# Fitting a minibinder to the strands and helices of a DUF1643 protein

An arginine projects from a helix of this DUF1643 domain-containing protein from Bacillota, offering a binder both a positive charge and a long stem to lean against. The site also takes in strands where isoleucines alternate with smaller or polar residues.

Target sequence: MSDIKKYTGDIAIESIFSDDGRHRFILRRKYSSSRHQLNDRKIVFILINPSYSDELLFDKTNRLASNIGVKDGYNEVVILNIFSLVTKDTKTLNKELQSANHRKNDLYIVEEVKKADRVILAWGIDEKYKDRIDSVKQLIKNSGIENDKVFSISYKDKNGKVYNPAHLSMYITDNPPNFEIKKFDLD

Starting minibinder, 69 residues: MERTVKAHGRELEEGSVDVVAEYNADDSTDELGYLLAKDAVADLLEQLFPDEDDDEEREITIKIIRRKN

Predicted starting complex, target first:
Amino acid sequence: MSDIKKYTGDIAIESIFSDDGRHRFILRRKYSSSRHQLNDRKIVFILINPSYSDELLFDKTNRLASNIGVKDGYNEVVILNIFSLVTKDTKTLNKELQSANHRKNDLYIVEEVKKADRVILAWGIDEKYKDRIDSVKQLIKNSGIENDKVFSISYKDKNGKVYNPAHLSMYITDNPPNFEIKKFDLD
Amino acid sequence: MERTVKAHGRELEEGSVDVVAEYNADDSTDELGYLLAKDAVADLLEQLFPDEDDDEEREITIKIIRRKN
């Protein structure tokens, strides 16, 4: 009858928290869409820590990760973090760094990474987090994921400084985006 | 503790858009499901109508349904 295209789509979100709600371990999005060609493949992003904005804006970092995944044809996008503590900003995170990672978080990282078709590291280069980052690198190695599935967001600023892995939110404002997804050497 | 959202969006015959999102919450103080539902709605709208389609007028109806656990 009509040649008009009609779009449909579905999203299912699963998120797992600690019992007191202060820690988030997983944010999983599963998609179907008549507009995008999606495959049964899983992409995992590992960021710094979960954040919920209450300033009337949606969480742009989570949406950027989802947009990267969907644009590349993944129907499952999972967001993990090196610290599980839900905070508004890094000042709060830094004040509570000793308790910022719930003991269950590592188990979720290993399990989700093991099943991933691609892992994107985007936790930044802050030396404050070096011990935790080294620990998470070891978790990824121990998961058994193949090295060629591990990538990072790499960003080069106007002064030539390289951030690898970069913080995912650093790229939102560029047009075109000045970042690169590249294989990451865990060693 | 688990929080889930399911959302569905579709374009109707006349070109308007319906989006329905459903989430579970323990009580009125449990905001986690609602935050996820808002994000799901925004995500679906972006998927259905990305920026390159942004010159078109659209009527969008959004229903967000809260269920008690």

All structures and binding outcomes here were computed, not measured.

At the start, E46 on the binder's first helix formed a salt bridge with that arginine, target R63. Binder D43 paired with target R29, and binder L44 rested on target I11. On the binder's first strand, T4 and H8 met target E14 and D10. Each variant below mutated the working design, meaning the best binder up to that point.

## 1. V5->F

With V5->F in place, the binder was predicted to bind far worse. V5, on the first strand, had only grazed target I13, and phenylalanine left no reliable pose. The ring may have been too bulky there. The starting design was retained.

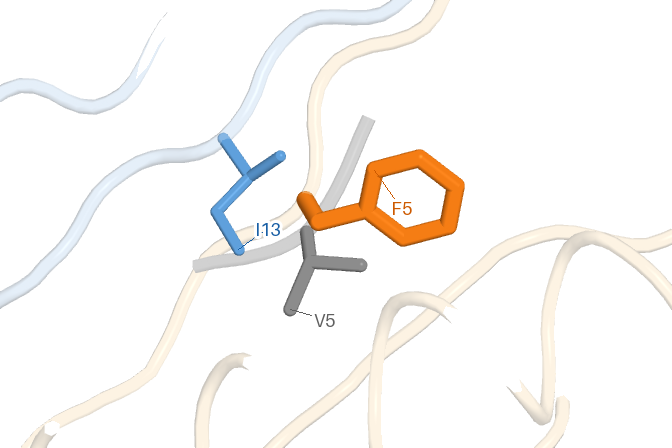
V5->F laid onto the earlier pose near target I13, with the old side chain gray, the new one orange and the target blue. Only one of the repeated predictions is pictured each time, with dashes for its possible hydrogen bonds; the description keeps to bonds found in a majority of the models.

## 2. R10->P + E11->A

Making R10->P + E11->A would, by prediction, severely compromise binding. Both strand residues had brushed target Y7, with E11 also near target K6, and the variant could not be placed confidently. Proline lacks the backbone NH used in strand pairing, a possible cause, though neither mutation was tested alone. Both were dropped.

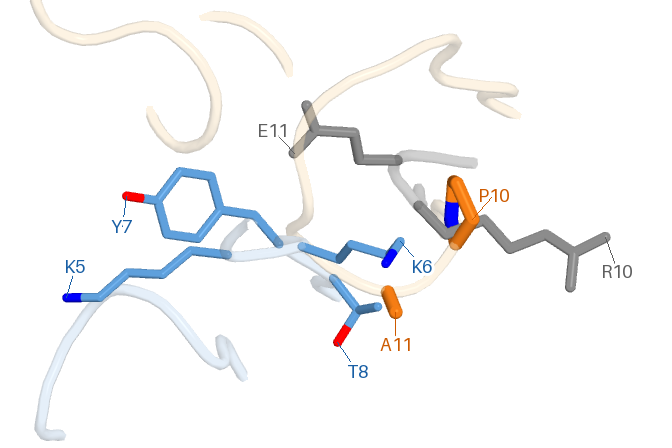
R10->P + E11->A laid onto the earlier pose beside target K5, K6, Y7 and T8.

## 3. R3->L

The predicted affinity with R3->L far exceeded that of the working design. The arginine had scarcely reached target S15 and F17, whereas leucine packed against F17 and made a backbone hydrogen bond with S15. The pose shifted, and binder E11 gained a backbone bond to target K6 and contact with Y7. A nonpolar partner for the aromatic ring probably helped the strand settle. L3 was carried forward.

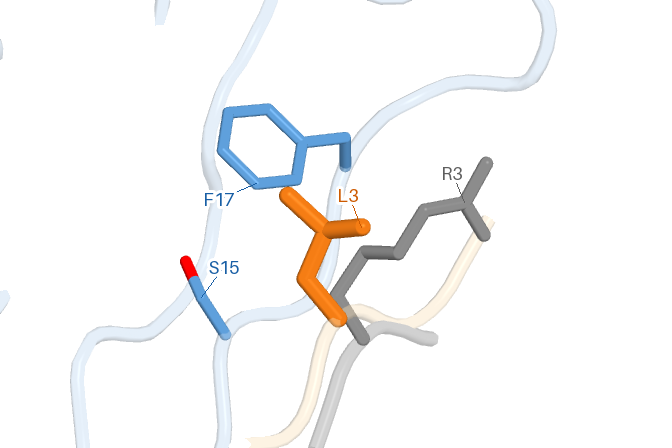
R3->L with target S15 and F17.

## 4. A7->D

Benchmarked against the working design, A7->D ranked far lower for predicted binding. A7 had paired its strand backbone with target I11; with aspartate, no dependable pose emerged. A larger, charged group probably fitted poorly in this closely paired stretch. Alanine stayed.

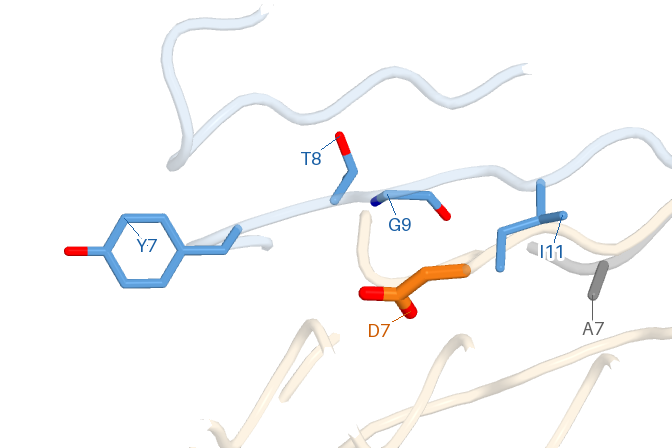
A7->D laid onto the earlier pose among target Y7, T8, G9 and I11.

## 5. Q47->D

Carrying Q47->D, the binder was expected to bind far worse. This helix glutamine had hydrogen-bonded to target N67, touched V70 and bonded through its backbone to H36. Aspartate instead formed a salt bridge with target R29, in a shifted pose where binder E11 lost its backbone bond to target K6. The new charge pair apparently could not repay those losses, and Q47 remained.

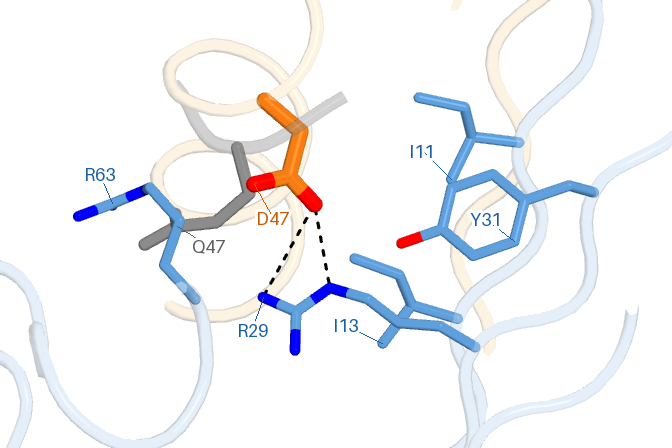
Q47->D near target I11, I13, R29, Y31 and R63, with the old binder laid onto the new pose.

## 6. E2->L + L44->I

Introducing E2->L + L44->I was predicted to improve binding. On the strand, E2 had sat against the likewise negative target E14, while leucine only skimmed E14, S15 and I16. On the helix, I44 kept leucine's contacts with target D10 and I11. Elsewhere, binder Q47 gained contact with target Y31, and binder E31 no longer sat close to target D54. Reduced repulsion is a reasonable explanation, but neither mutation can take sole credit. Both were kept.

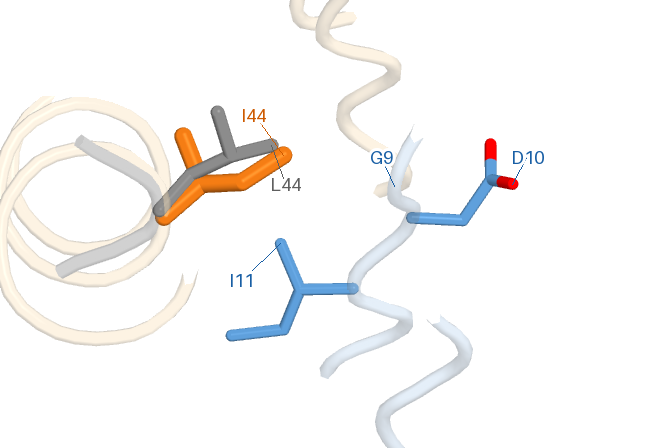
L44->I beside target G9, D10 and I11.

## 7. E14->D

The computed affinity with binder E14->D surpassed that of the working design. The loop glutamate had made no consistent target contact, and the shorter aspartate only grazed target S2. These contacts do not explain the gain. D14 joined the working design.

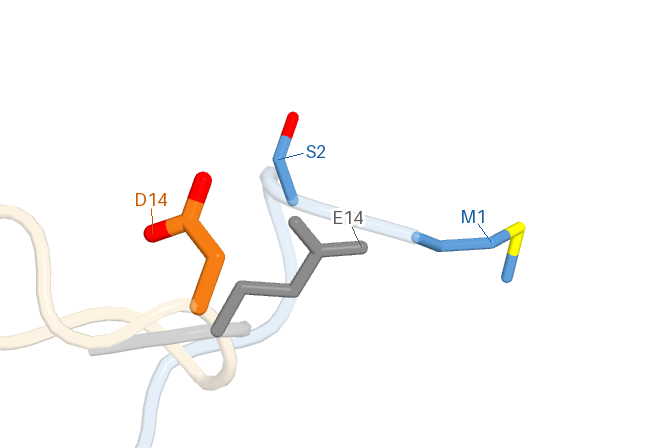
E14->D near target M1 and S2.

## 8. D14->T

Set against the working design, D14->T ranked lower for predicted binding. Threonine lost the faint contact with target S2. On the binder's helix, A42 stopped packing against target R63, and D43 against R29 and R63. How a loop change reached that far is unclear. D14 stayed.

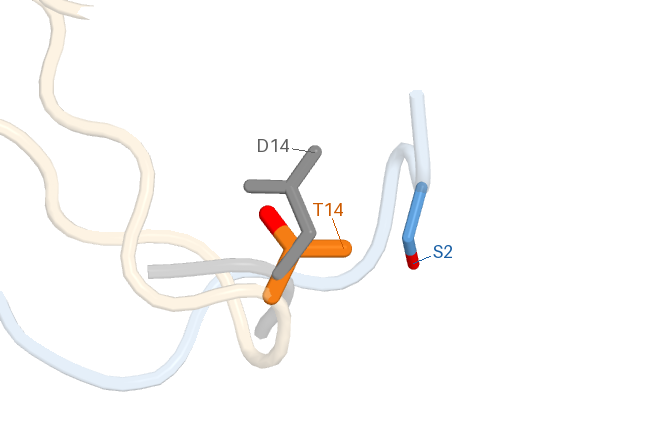
D14->T near target S2.

## 9. Q47->D, on the updated design

With Q47->D in this newer background, modelled binding was again far worse. Glutamine had been nestled among target Y31, S66, N67 and V70, with hydrogen bonds to H36, R63 and N67. Aspartate turned to salt bridges with target R29 and R63, a hydrogen bond with Y31 and contact with I11. The strand also slipped, with binder L3 pairing with target F17 instead of S15. Attraction to the arginines may have drawn the binder out of register. The mutation was discarded.

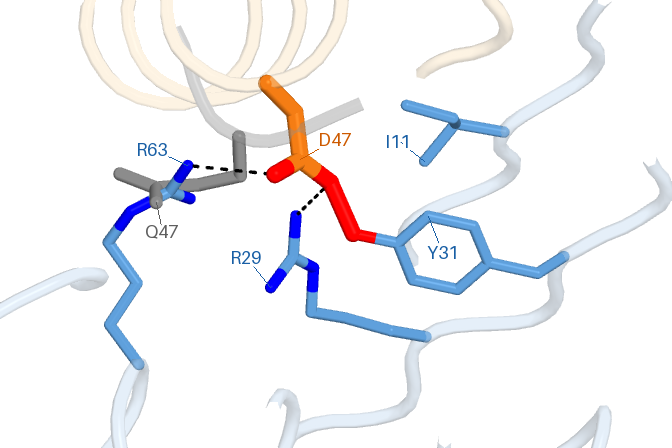
Q47->D with target I11, R29, Y31 and R63, the old binder laid onto the new pose.

## 10. H8->T

Making H8->T would be expected to weaken binding greatly. The strand histidine had lain against target T8 and D10, hydrogen-bonding to D10. Threonine instead bonded to target T8 and touched K6, while binder L3 moved its pairing from target S15 to I13. Although threonine generally suits strands, histidine's bond may have helped fix this one's alignment. H8 was retained.

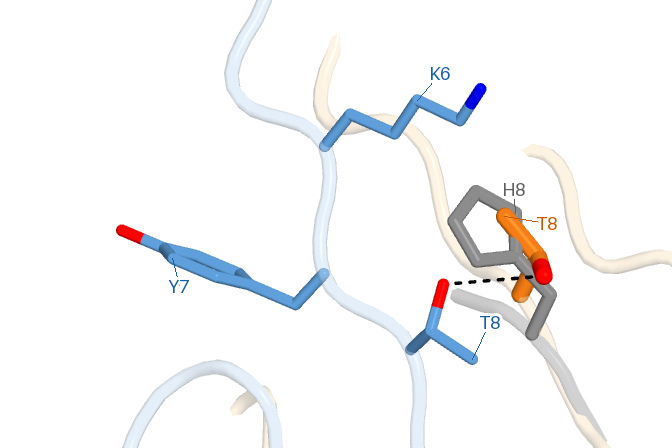
H8->T with target K6, Y7 and T8, the old binder laid onto the new pose.

## 11. Q47->N

The predicted affinity with Q47->N roughly equalled that of the working design. The shorter amide gave up packing against target Y31, S66 and V70 but preserved hydrogen bonds to H36 and N67. Since asparagine and aspartate are similar in size, aspartate's trouble probably lay in its charge and missing hydrogen-bond donor. The working design kept glutamine.

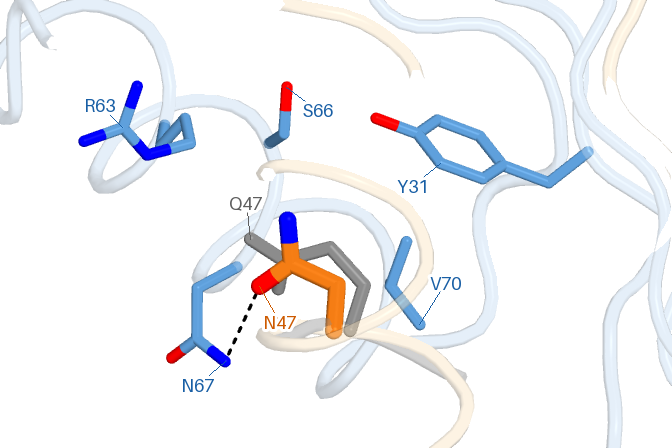
Q47->N among target Y31, R63, S66, N67 and V70.

## 12. A7->E + L36->M

Compared with the working design, A7->E + L36->M ranked far lower for modelled binding. A7 had paired with target I11, and helix residue L36 had rested on target I13. The variant yielded no trustworthy pose. This echoed the earlier acid at position 7, although methionine may have contributed. Neither mutation was kept.

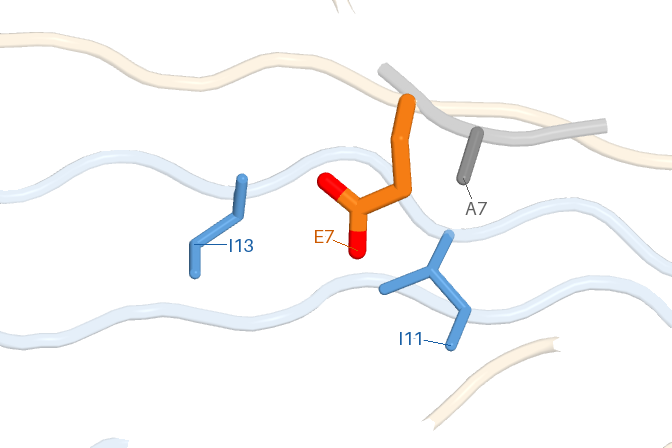
A7->E near target I11 and I13.

## 13. K6->Y + L48->S

With K6->Y + L48->S, the binder was predicted to bind worse. On the strand, lysine had merely brushed target I11, whereas tyrosine touched and hydrogen-bonded to target D10. On the helix, serine traded leucine's packing against target G9, Y31 and H36 for a hydrogen bond to S33. Binder E11 and E13 also lost backbone bonds to the target. Lost packing may have outweighed the new polar contacts, but the mutations cannot be separated. Both were dropped.

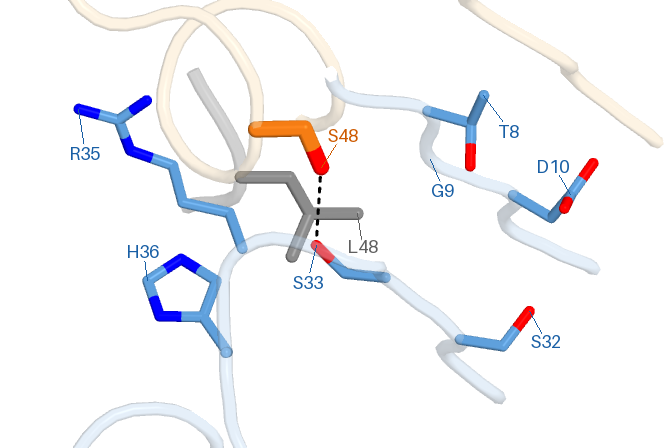
L48->S near target G9, S33, R35 and H36.

## 14. V5->W + I44->L

Applying V5->W + I44->L would, by prediction, sharply impair binding. Tryptophan kept valine's backbone bond to target I13 and added contacts with I13, E14 and S15. Restoring L44 preserved packing against target D10 and I11. However, binder A42 and D43 lost their packing against target R63, and binder L12 against target K5. Bulk at position 5 is again suspect, though the reversal at 44 may share the blame. The working design was unchanged.

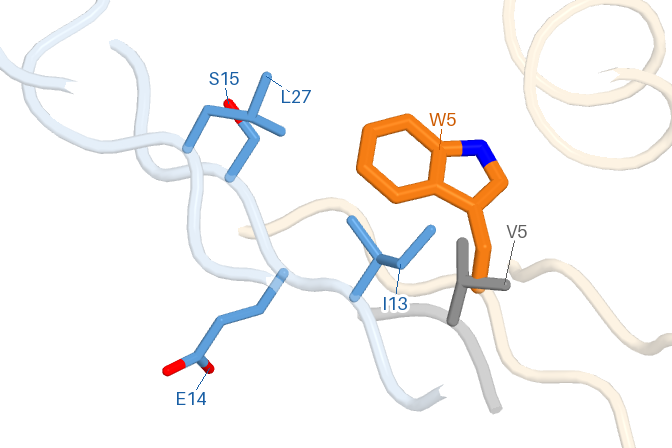
V5->W with target I13, E14, S15 and L27.

## 15. L12->R

The computed affinity with L12->R about matched that of the working design. At the strand's end, leucine had leaned on target K5. Arginine instead touched target S2 and hydrogen-bonded to its backbone, apparently an even trade. L12 stayed.

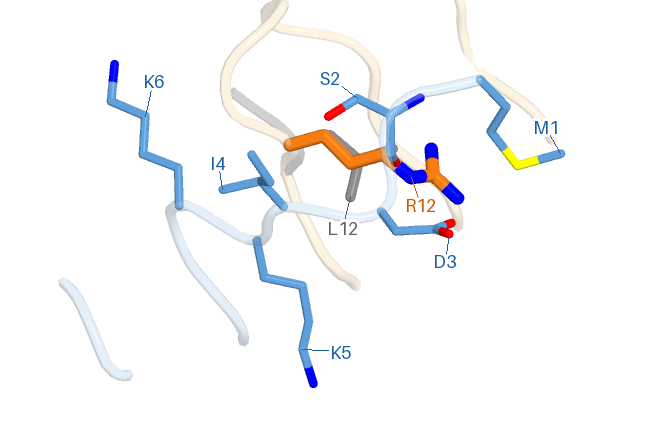
L12->R beside target residues M1 through K6.

## What this target wants

The best design combined E2->L + R3->L + E14->D + L44->I. It ranked far above the start for predicted binding, with a confidently modelled interface.

Final sequence: MLLTVKAHGRELEDGSVDVVAEYNADDSTDELGYLLAKDAVADILEQLFPDEDDDEEREITIKIIRRKN

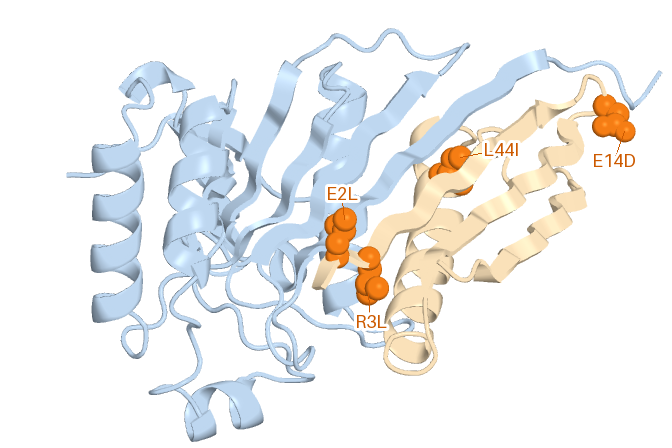
The final complex, with the target pale blue, the binder pale orange and side chains that differ from the start as orange spheres.

The predictions favored a strand held in register, with binder M1, L3, V5, A7 and G9 pairing backbones with target F17, S15, I13, I11 and G9, and binder E11 and E13 extending the seam. Along it, they preferred leucine at 3 against target F17, compact valine at 5, alanine at 7 and histidine at 8 bonding to target D10. Leucine at 2 helped in combination with isoleucine at 44. Position 12 accepted leucine or arginine, and aspartate led at 14 for unclear reasons.

The binder's helix supplied the other half. Nonpolar L36, A40 and I44 covered target I13 and I11, and binder L48 lay against target Y31 and H36. Binder D39, D43 and E46, never varied here, answered the charges of target R29 and R63. Position 47 was best served by a neutral amide bonding to target N67.

The predictions argued against aspartate at 47, threonine at 8, aromatic bulk at 5 and acids at 7. On the weaker evidence of paired mutations, they also disfavored proline at 10 and serine at 48. New salt bridges or hydrogen bonds were a poor trade when the strand slid away from its partners.